# Fitting a minibinder to an immunity protein

One aspartate on the target, an Immunity protein 63 domain-containing protein, sat where a loop and a helix of the starting binder converged. It accepted a hydrogen bond from a tyrosine while pairing its negative charge with an arginine.

Target sequence: MNVQEETFRGFANPVDPSPAELRSWAYQPDSVPLTSMPQDWDLLVAGDHLVATLFELAMDPACPARRFALHCLYIYAADGIRTNFRAHPKRRFRKLVEQAERVGDELMRNWAHNSRVLLARPDLFVYRDWCEGGLVRENRRL

Starting minibinder, 88 residues: MLLSYSPESRKRRAVFFQIKDIIDDAFADVDDDERAAAAKRRIIAQAFLTIVKENITDPESVERLITLVEQEIKQRMRALAADDDDDD

Structure prediction before any mutation:
């Protein structure tokens, strides 16, 4: 039996966190350092079941893990767009983009803008920008 | 606060995305009869074994890929269940 059944404080299973567990961690991220999470935790978290929570966290300038949540939203956007929305519902994604445009700050408006650029030109996809934090690190507008 | 990505991590992630493309294609087929469900599982399992055997020799990386693939399938099953509850 592998020892993959580790339990971290506040997570019943950190490979598959609940929305409440993710939110609780995001406001106290020093409770479990990001480097202690399962490898590729960004990929594990960036999915439909958590996207609403990720969006809430990314929208909140006071959230200490805001940039991690935004990075996961870039992964989510790229997965949706690159797969012509086989990976994620297009209507849900569009509603998030529209909300970020309407009430988001500069970080969220740049995510929304960059998402629309990729929607129009999927061939502009660059893996390190979308899936490894390149657009988030510099808050870069395409 | 962002993750760091080593060359080994990037190789594992590239392999995962190859497998994910196959998962996405399998779940694009909305046919849910028993033969279709078994065929999806067989296609994903065969792709996993072939791609991992050709690209990854480290047992720890194989375990991490299994985790990623299992979570991806779990997410897809959750999305299908949520659509069933979406008619209110």
């Amino acid at each position: 039996m592998n020892v993959q059944e580790e339990t971290f404080r506040g997570f019943a299973n950190p490979v598959d966190p609940s929305p409440a567990e993710l939110r609780s961690w995001a406001y106290q991220p020093d409770s479990v350092p990001l480097t202690s999470m399962p490898q590729d935790w960004d990929l594990l978290v960036a999915g439909d079941h958590l996207v609403a929570t990720l969006f809430e966290l990314a929208m909140d300038p006071a959230c200490p893990a805001r940039r991690f949540a935004l990075h996961c939203l870039y992964i989510y956007a790229a997965d949706g767009i690159r797969t012509n929305f086989r990976a994620h519902p297009k209507r849900r994604f569009r509603k998030l983009v529209e909300q970020a445009e309407r009430v988001g700050d500069e970080l969220m408006r740049n995510w929304a803008h960059n998402s629309r650029v990729l929607l129009a030109r999927p061939d502009l996809f660059v893996y390190r920008d979308w899936c490894e934090g390149g657009l988030v690190r510099e808050n870069r507008r395409l | 606060m962002l993750l760091s990505y080593s060359p080994e991590s990037r190789k594992r992630r590239a392999v995962f995305f190859q497998i994910k493309d196959i998962i996405d294609d399998a779940f694009a087929d909305v046919d849910d009869d028993e033969r279709a469900a078994a065929a999806k599982r067989r296609i994903i399992a065969q792709a996993f074994l072939t791609i991992v055997k050709e690209n990854i020799t480290d047992p720890e990386s194989v375990e991490r890929l299994i985790t990623l693939v299992e979570q991806e399938i779990k997410q897809r099953m959750r999305a299908l269940a949520a659509d069933d509850d979406d008619d209110d």

Nothing here was measured in a lab: the structures and all changes in binding were computed.

That aspartate was target D42, and its partners were binder Y5 and R13. From there, the binder's first helix ran past target L43 toward D79 and R86, while its third helix lay against target V15, D16 and L44. Each variant carried a pair of replacements in the binder and was compared with its parent, the best design up to that point.

## Along the helices

The first variant combined F16D with Q75R, and predicted affinity decreased sharply. In the parent, binder F16 rested against target L43, and binder Q75 grazed target G47, D48 and H49. The variant could not be placed reliably on the target, so its contacts were unknown. Putting a charged carboxylate where an aromatic ring had met a leucine was a plausible cost.

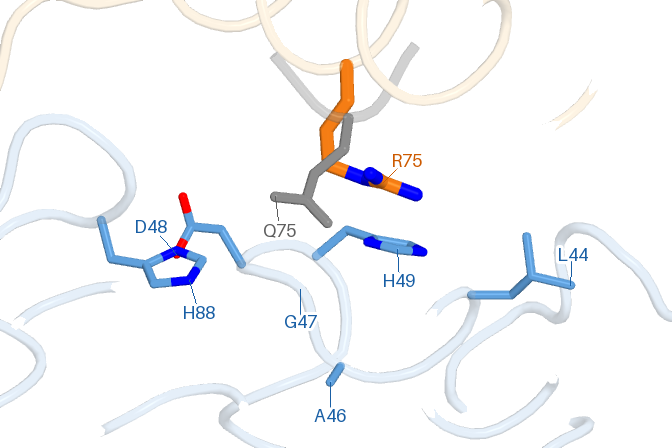
Q75R near target L44, D48 and H49, with the variant laid onto the parent's pose, the old side chain gray, the new one orange and target residues blue. Dashes in these pictures mark polar contacts in a single prediction; the discussion ignores those that don't recur across predictions.

A28L with Q71A decreased predicted affinity. At the end of the first helix, leucine contacted target R86 as alanine had. On the third helix, Q71 had hydrogen-bonded to target D16 and leaned on target L44, whereas alanine only brushed L44. The shorter side chain may have left that patch poorly covered, although the replacements were not tested separately.

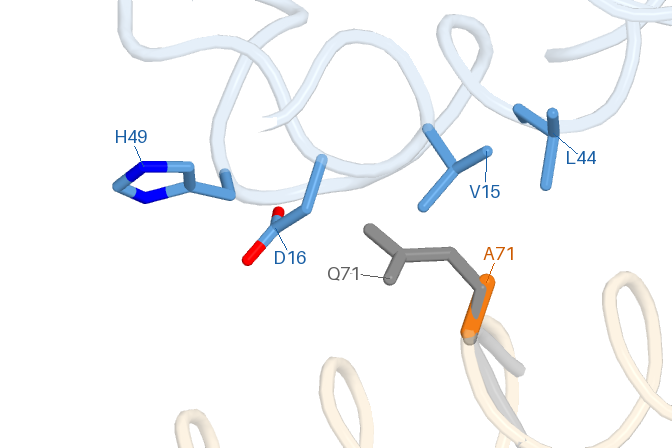
Q71A beside target V15, D16, L44 and H49.

With D29G and Q75R, predicted affinity was essentially unchanged. Binder position 29, in a loop, had no lasting contact in either form. The new arginine settled against target H49, and binder A28 lost touch with target R86. Since Q75R was tolerated here, F16D became the likelier cause of the first variant's decrease.

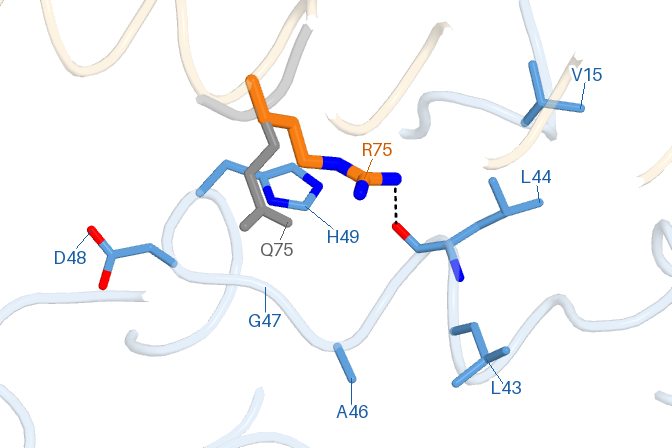
Q75R among target L44, G47, D48 and H49.

R10K and F16M, both on the first helix, brought a large decrease in predicted affinity. Binder R10 had lain against target E132 and formed a salt bridge with it. Lysine lost that pairing but stayed near the like charge of target R128, while methionine failed to keep the phenylalanine's contact with target L43. Either could have mattered, and preserving charge or greasiness had not preserved the contacts.

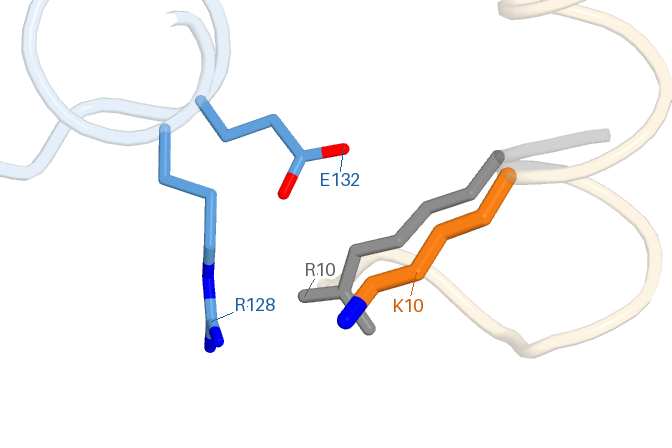
R10K beside target R128 and E132.

## The N-terminal loop

Pairing Y5F with Q71A decreased predicted affinity. Phenylalanine still rested on target E132 but lacked the hydroxyl through which binder Y5 had hydrogen-bonded to target D42 and H71. Alanine again gave up the bond to target D16, and binder L2 slipped off target V136. With losses in separate regions, neither replacement could take all the blame.

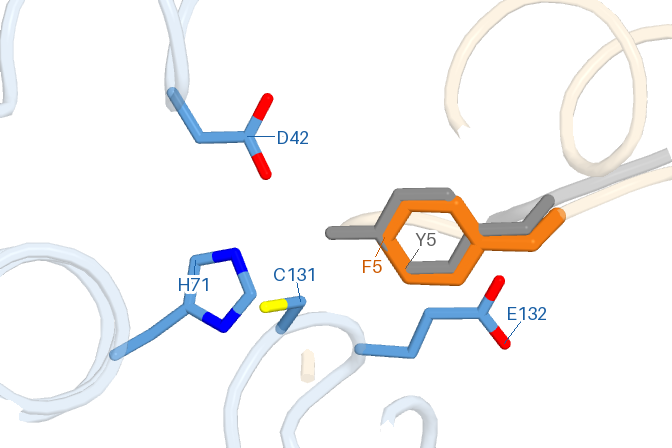
Y5F beside target D42, H71, C131 and E132.

When Y5F came with A28V instead, predicted affinity also decreased. Valine kept the contact with target R86, while the hydrogen bonds to target D42 and H71 vanished as before. This repetition suggested that the tyrosine's hydroxyl mattered, since a bare ring cannot satisfy those polar partners.

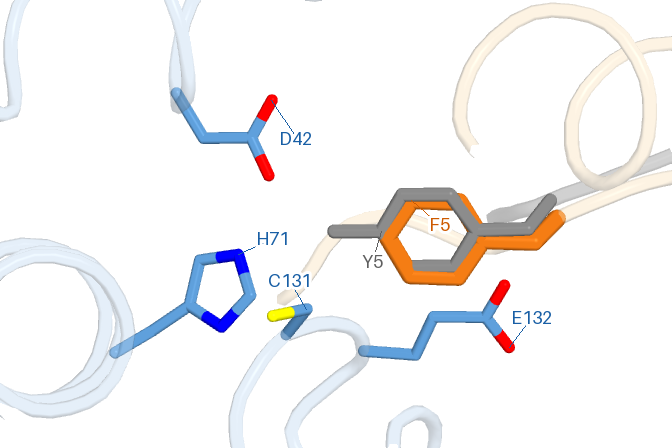
Y5F in this variant, with target D42, H71, C131 and E132.

L2A with R35K left predicted affinity about level. Binder L2 had touched target H71, V136 and R137, whereas alanine met target L34. Binder M1 took up contacts with target H71 and V136, perhaps compensating, although some other packing was lost. Position 35, on the binder's second helix, made no steady contact either way. The starting design remained the parent.

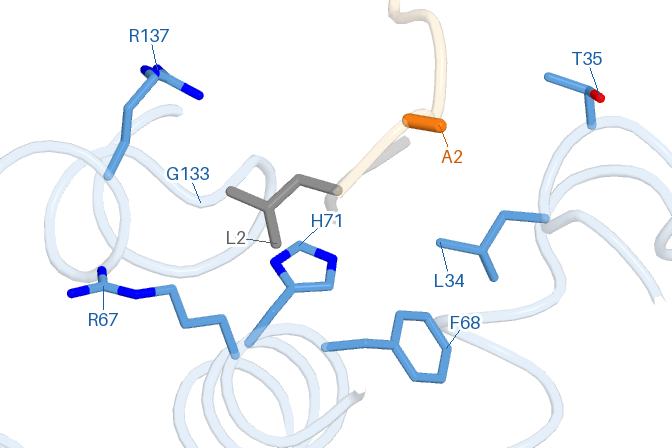
L2A near target L34, F68, H71 and R137.

## The face of the third helix

The next variant carried R64M and Q71M, and predicted affinity increased. Binder R64 and Q71 had hydrogen-bonded to target Q39 and D16, respectively. The methionines stayed against those residues without the bonds, both touched target L44, and binder M71 also reached target V15. Flexible, nonpolar side chains probably suited this leucine and valine patch, though their separate shares were unknown.

Elsewhere, binder R12 gained packing against target Q39, binder Q75 gained a hydrogen bond to target H49, and binder A28 left target R86. This variant became the parent, carrying both methionines forward.

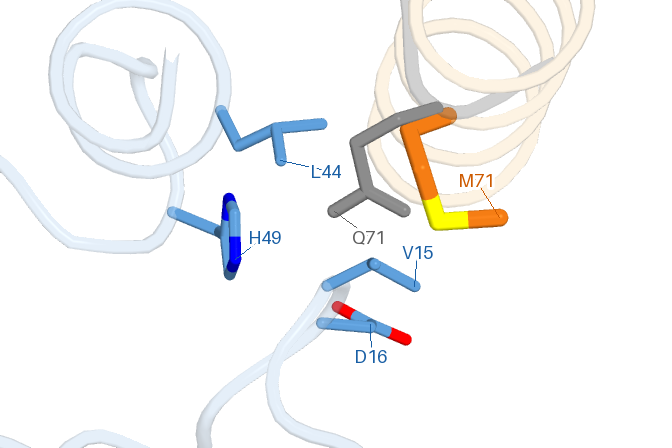
Q71M beside target V15, D16, L44 and H49.

K20T with Q75A decreased predicted affinity steeply. Binder K20, on the first helix, had formed a salt bridge with target D79, but the short, neutral threonine merely skimmed target R82. Alanine lost the hold on target H49, which binder R78 now touched, and binder R76 lost its hydrogen bond to the backbone of target R86. The missing salt bridge was one of several plausible causes.

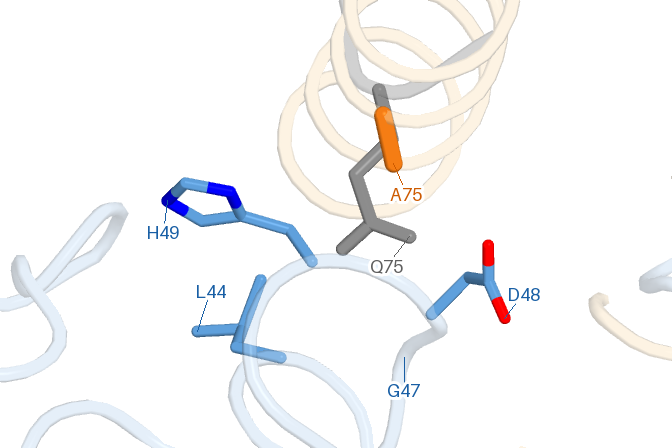
Q75A near target L44, G47, D48 and H49.

## Around target L43, H49 and D42

M1G together with F16Y increased predicted affinity. The contacts did not explain why. Glycine grazed target L34 and F68 just as methionine had in the parent, and tyrosine touched target L43 more lightly than phenylalanine had. Salt bridges from binder D21 to target R82 and from binder D88 to target R91 even disappeared. Both replacements passed into the new parent.

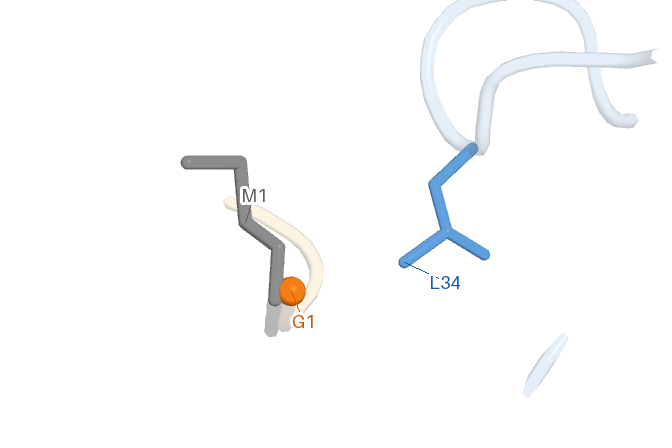
M1G beside target L34.

After E60N and Q75S, predicted affinity held steady, and the parent was retained. Asparagine turned a glancing contact with target Q39 into a hydrogen bond, while serine fell away from target H49. The effects may have cancelled, or both may have been minor. If they were minor, K20T was probably more costly than Q75A in the earlier pairing.

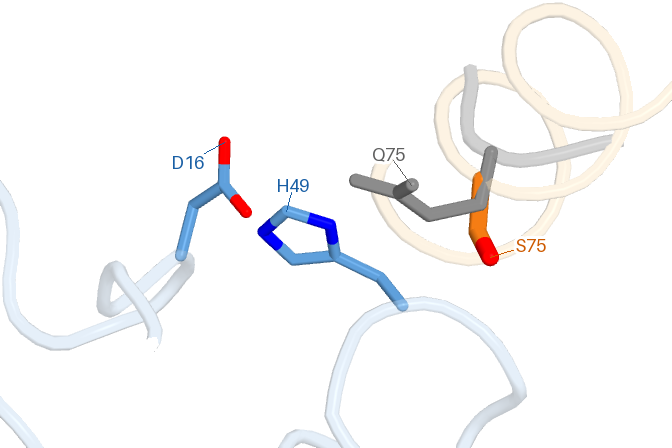
Q75S beside target D16 and H49.

Y16R with D85E produced a large decrease in predicted affinity. The arginine lay against target L43 and formed a salt bridge with target D79, but binder K20 lost its own bridge to that aspartate. Binder F17 gained contact with target R82, and the replacement in the binder's tail removed only a faint touch on target R92. The arginine may have displaced a better-placed partner, so a new salt bridge was not necessarily a net gain.

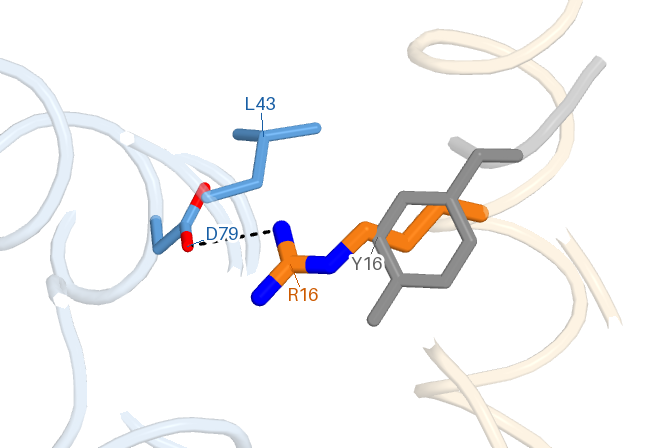
Y16R beside target L43 and D79.

L3S and Q75H made no appreciable difference to predicted affinity, and neither was kept. Serine gave up the leucine's packing against target L34 and D42, and binder L2 left target R137. Histidine stayed against target H49 and hydrogen-bonded to both it and target D16. Those bonds might have offset the looser N-terminal loop, or both positions might simply have been permissive.

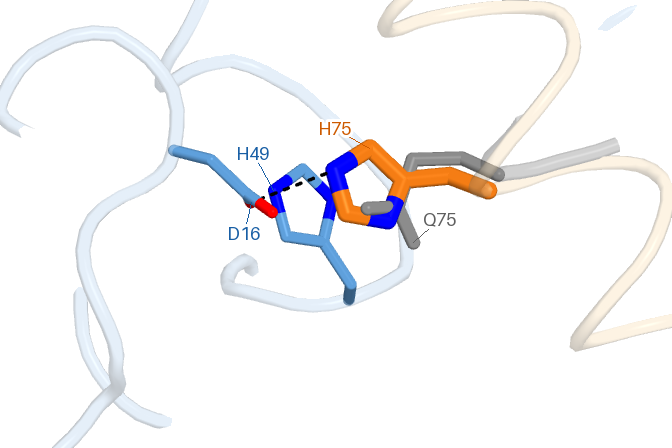
Q75H beside target D16 and H49.

With G1M and Y5R, predicted affinity decreased. The restored methionine scarcely reached target L34. Arginine formed salt bridges with target D42 and E132 but lacked the tyrosine's hydrogen bond to target H71, and binder L2 and L3 both lost packing. Together with the Y5F results, this suggested that the site favored a ring tipped with a hydroxyl, even over a complementary charge.

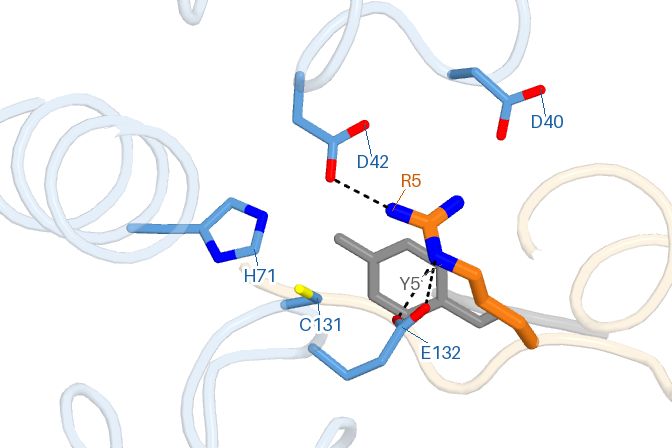
Y5R among target D40, D42, H71 and E132.

## The basic edge near target R86

D21R with D25F, both on the first helix, greatly decreased predicted affinity. Binder position 21 had no stable contact before or after. Phenylalanine found nothing to replace the salt bridge between binder D25 and target R86, and binder D24 came away from target A87. Removing acids and adding a positive charge near the target's arginines probably worsened the electrostatic match.

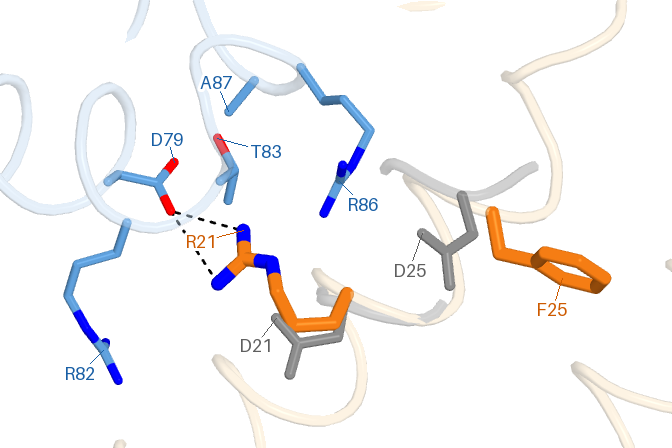
D21R and D25F near target R82, T83, R86 and A87.

For D24R with D87Y, the result was a decrease in predicted affinity. Binder D24 had sat near the like charge of target D79, and arginine turned that into a salt bridge. In the tail, however, tyrosine lost the aspartate's bridge to target K95 and only brushed target R92. Binder R76 also shifted its hydrogen bond from the backbone of target R86 to that of A87, and binder Q75 left target H49. These changes may have outweighed the new pairing and a regained bridge between binder D21 and target R82.

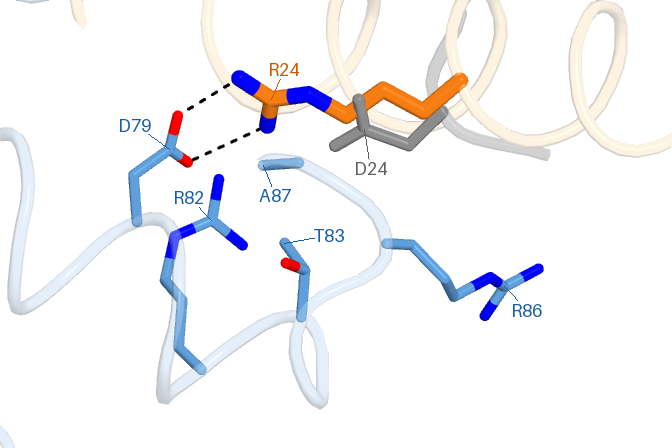
D24R near target D79, R82, R86 and A87.

R76S combined with D87N decreased predicted affinity by a wide margin. Serine lost the arginine's hydrogen bond to the backbone of target R86, presumably for lack of reach, and neutral asparagine lost the salt bridge to target K95. Binder D21 again paired with target R82 without rescuing the variant. Either loss, or both, could have been responsible.

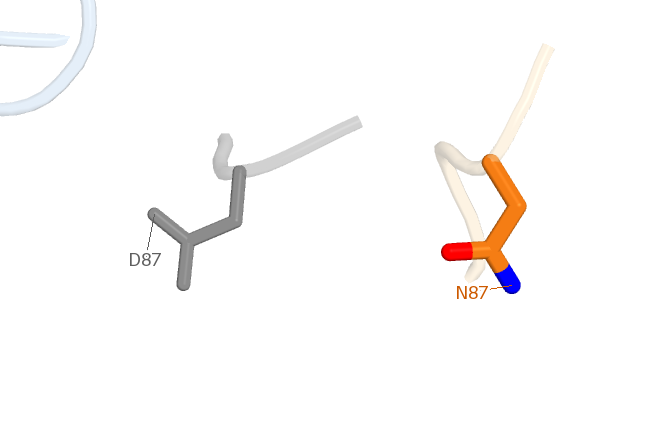
D87N, with the parent binder laid onto the new pose and no target residue close enough to be drawn.

## The interface as a whole

The best design overall was the parent carrying M1G, F16Y, R64M and Q71M. Its predicted affinity was higher than that of the start, and its interface was modelled with confidence.

Final sequence: GLLSYSPESRKRRAVYFQIKDIIDDAFADVDDDERAAAAKRRIIAQAFLTIVKENITDPESVEMLITLVEMEIKQRMRALAADDDDDD

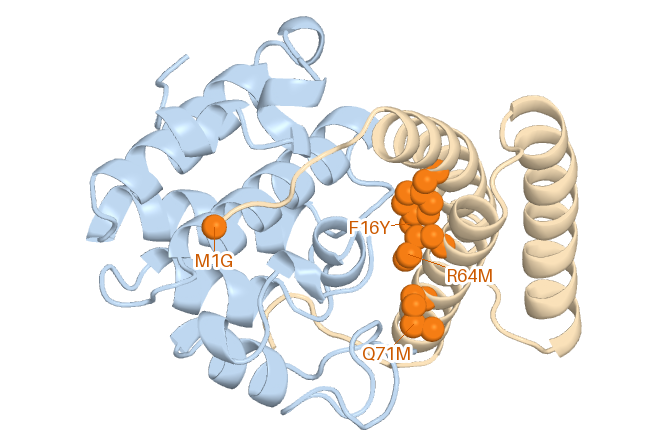
The final complex, with the target pale blue, the binder pale orange and the replacements M1G, F16Y, R64M and Q71M as orange spheres.

Because replacements always came in pairs, preferences at single positions remained inferences. Around target D42 and H71, the predictions favored tyrosine at binder position 5 over phenylalanine or arginine. Binder R10, R12 and R13 supplied positive charge to the acidic cluster of target E132, D40 and D42, although the last two arginines were never varied. Binder position 16 fared best with an aromatic ring, a preference that contact with target L43 alone did not explain.

On the third helix, the predictions favored nonpolar coverage of target V15 and L44, with methionines at binder positions 64 and 71 flanking the unchanged L68. Binder position 75 accepted arginine, serine or histidine. Toward the far edge, the favored designs kept binder K20 for target D79, binder D25 and R76 for target R86, and binder D87 for target K95.

The predictions argued against removing the rings at binder positions 5 and 16, trimming position 71 to alanine, shortening K20 or R76, and stripping acids from the face that met the target's basic edge. They also gave no support to adding arginines just to make new salt bridges, since each variant that did so lost established contacts and decreased in predicted affinity.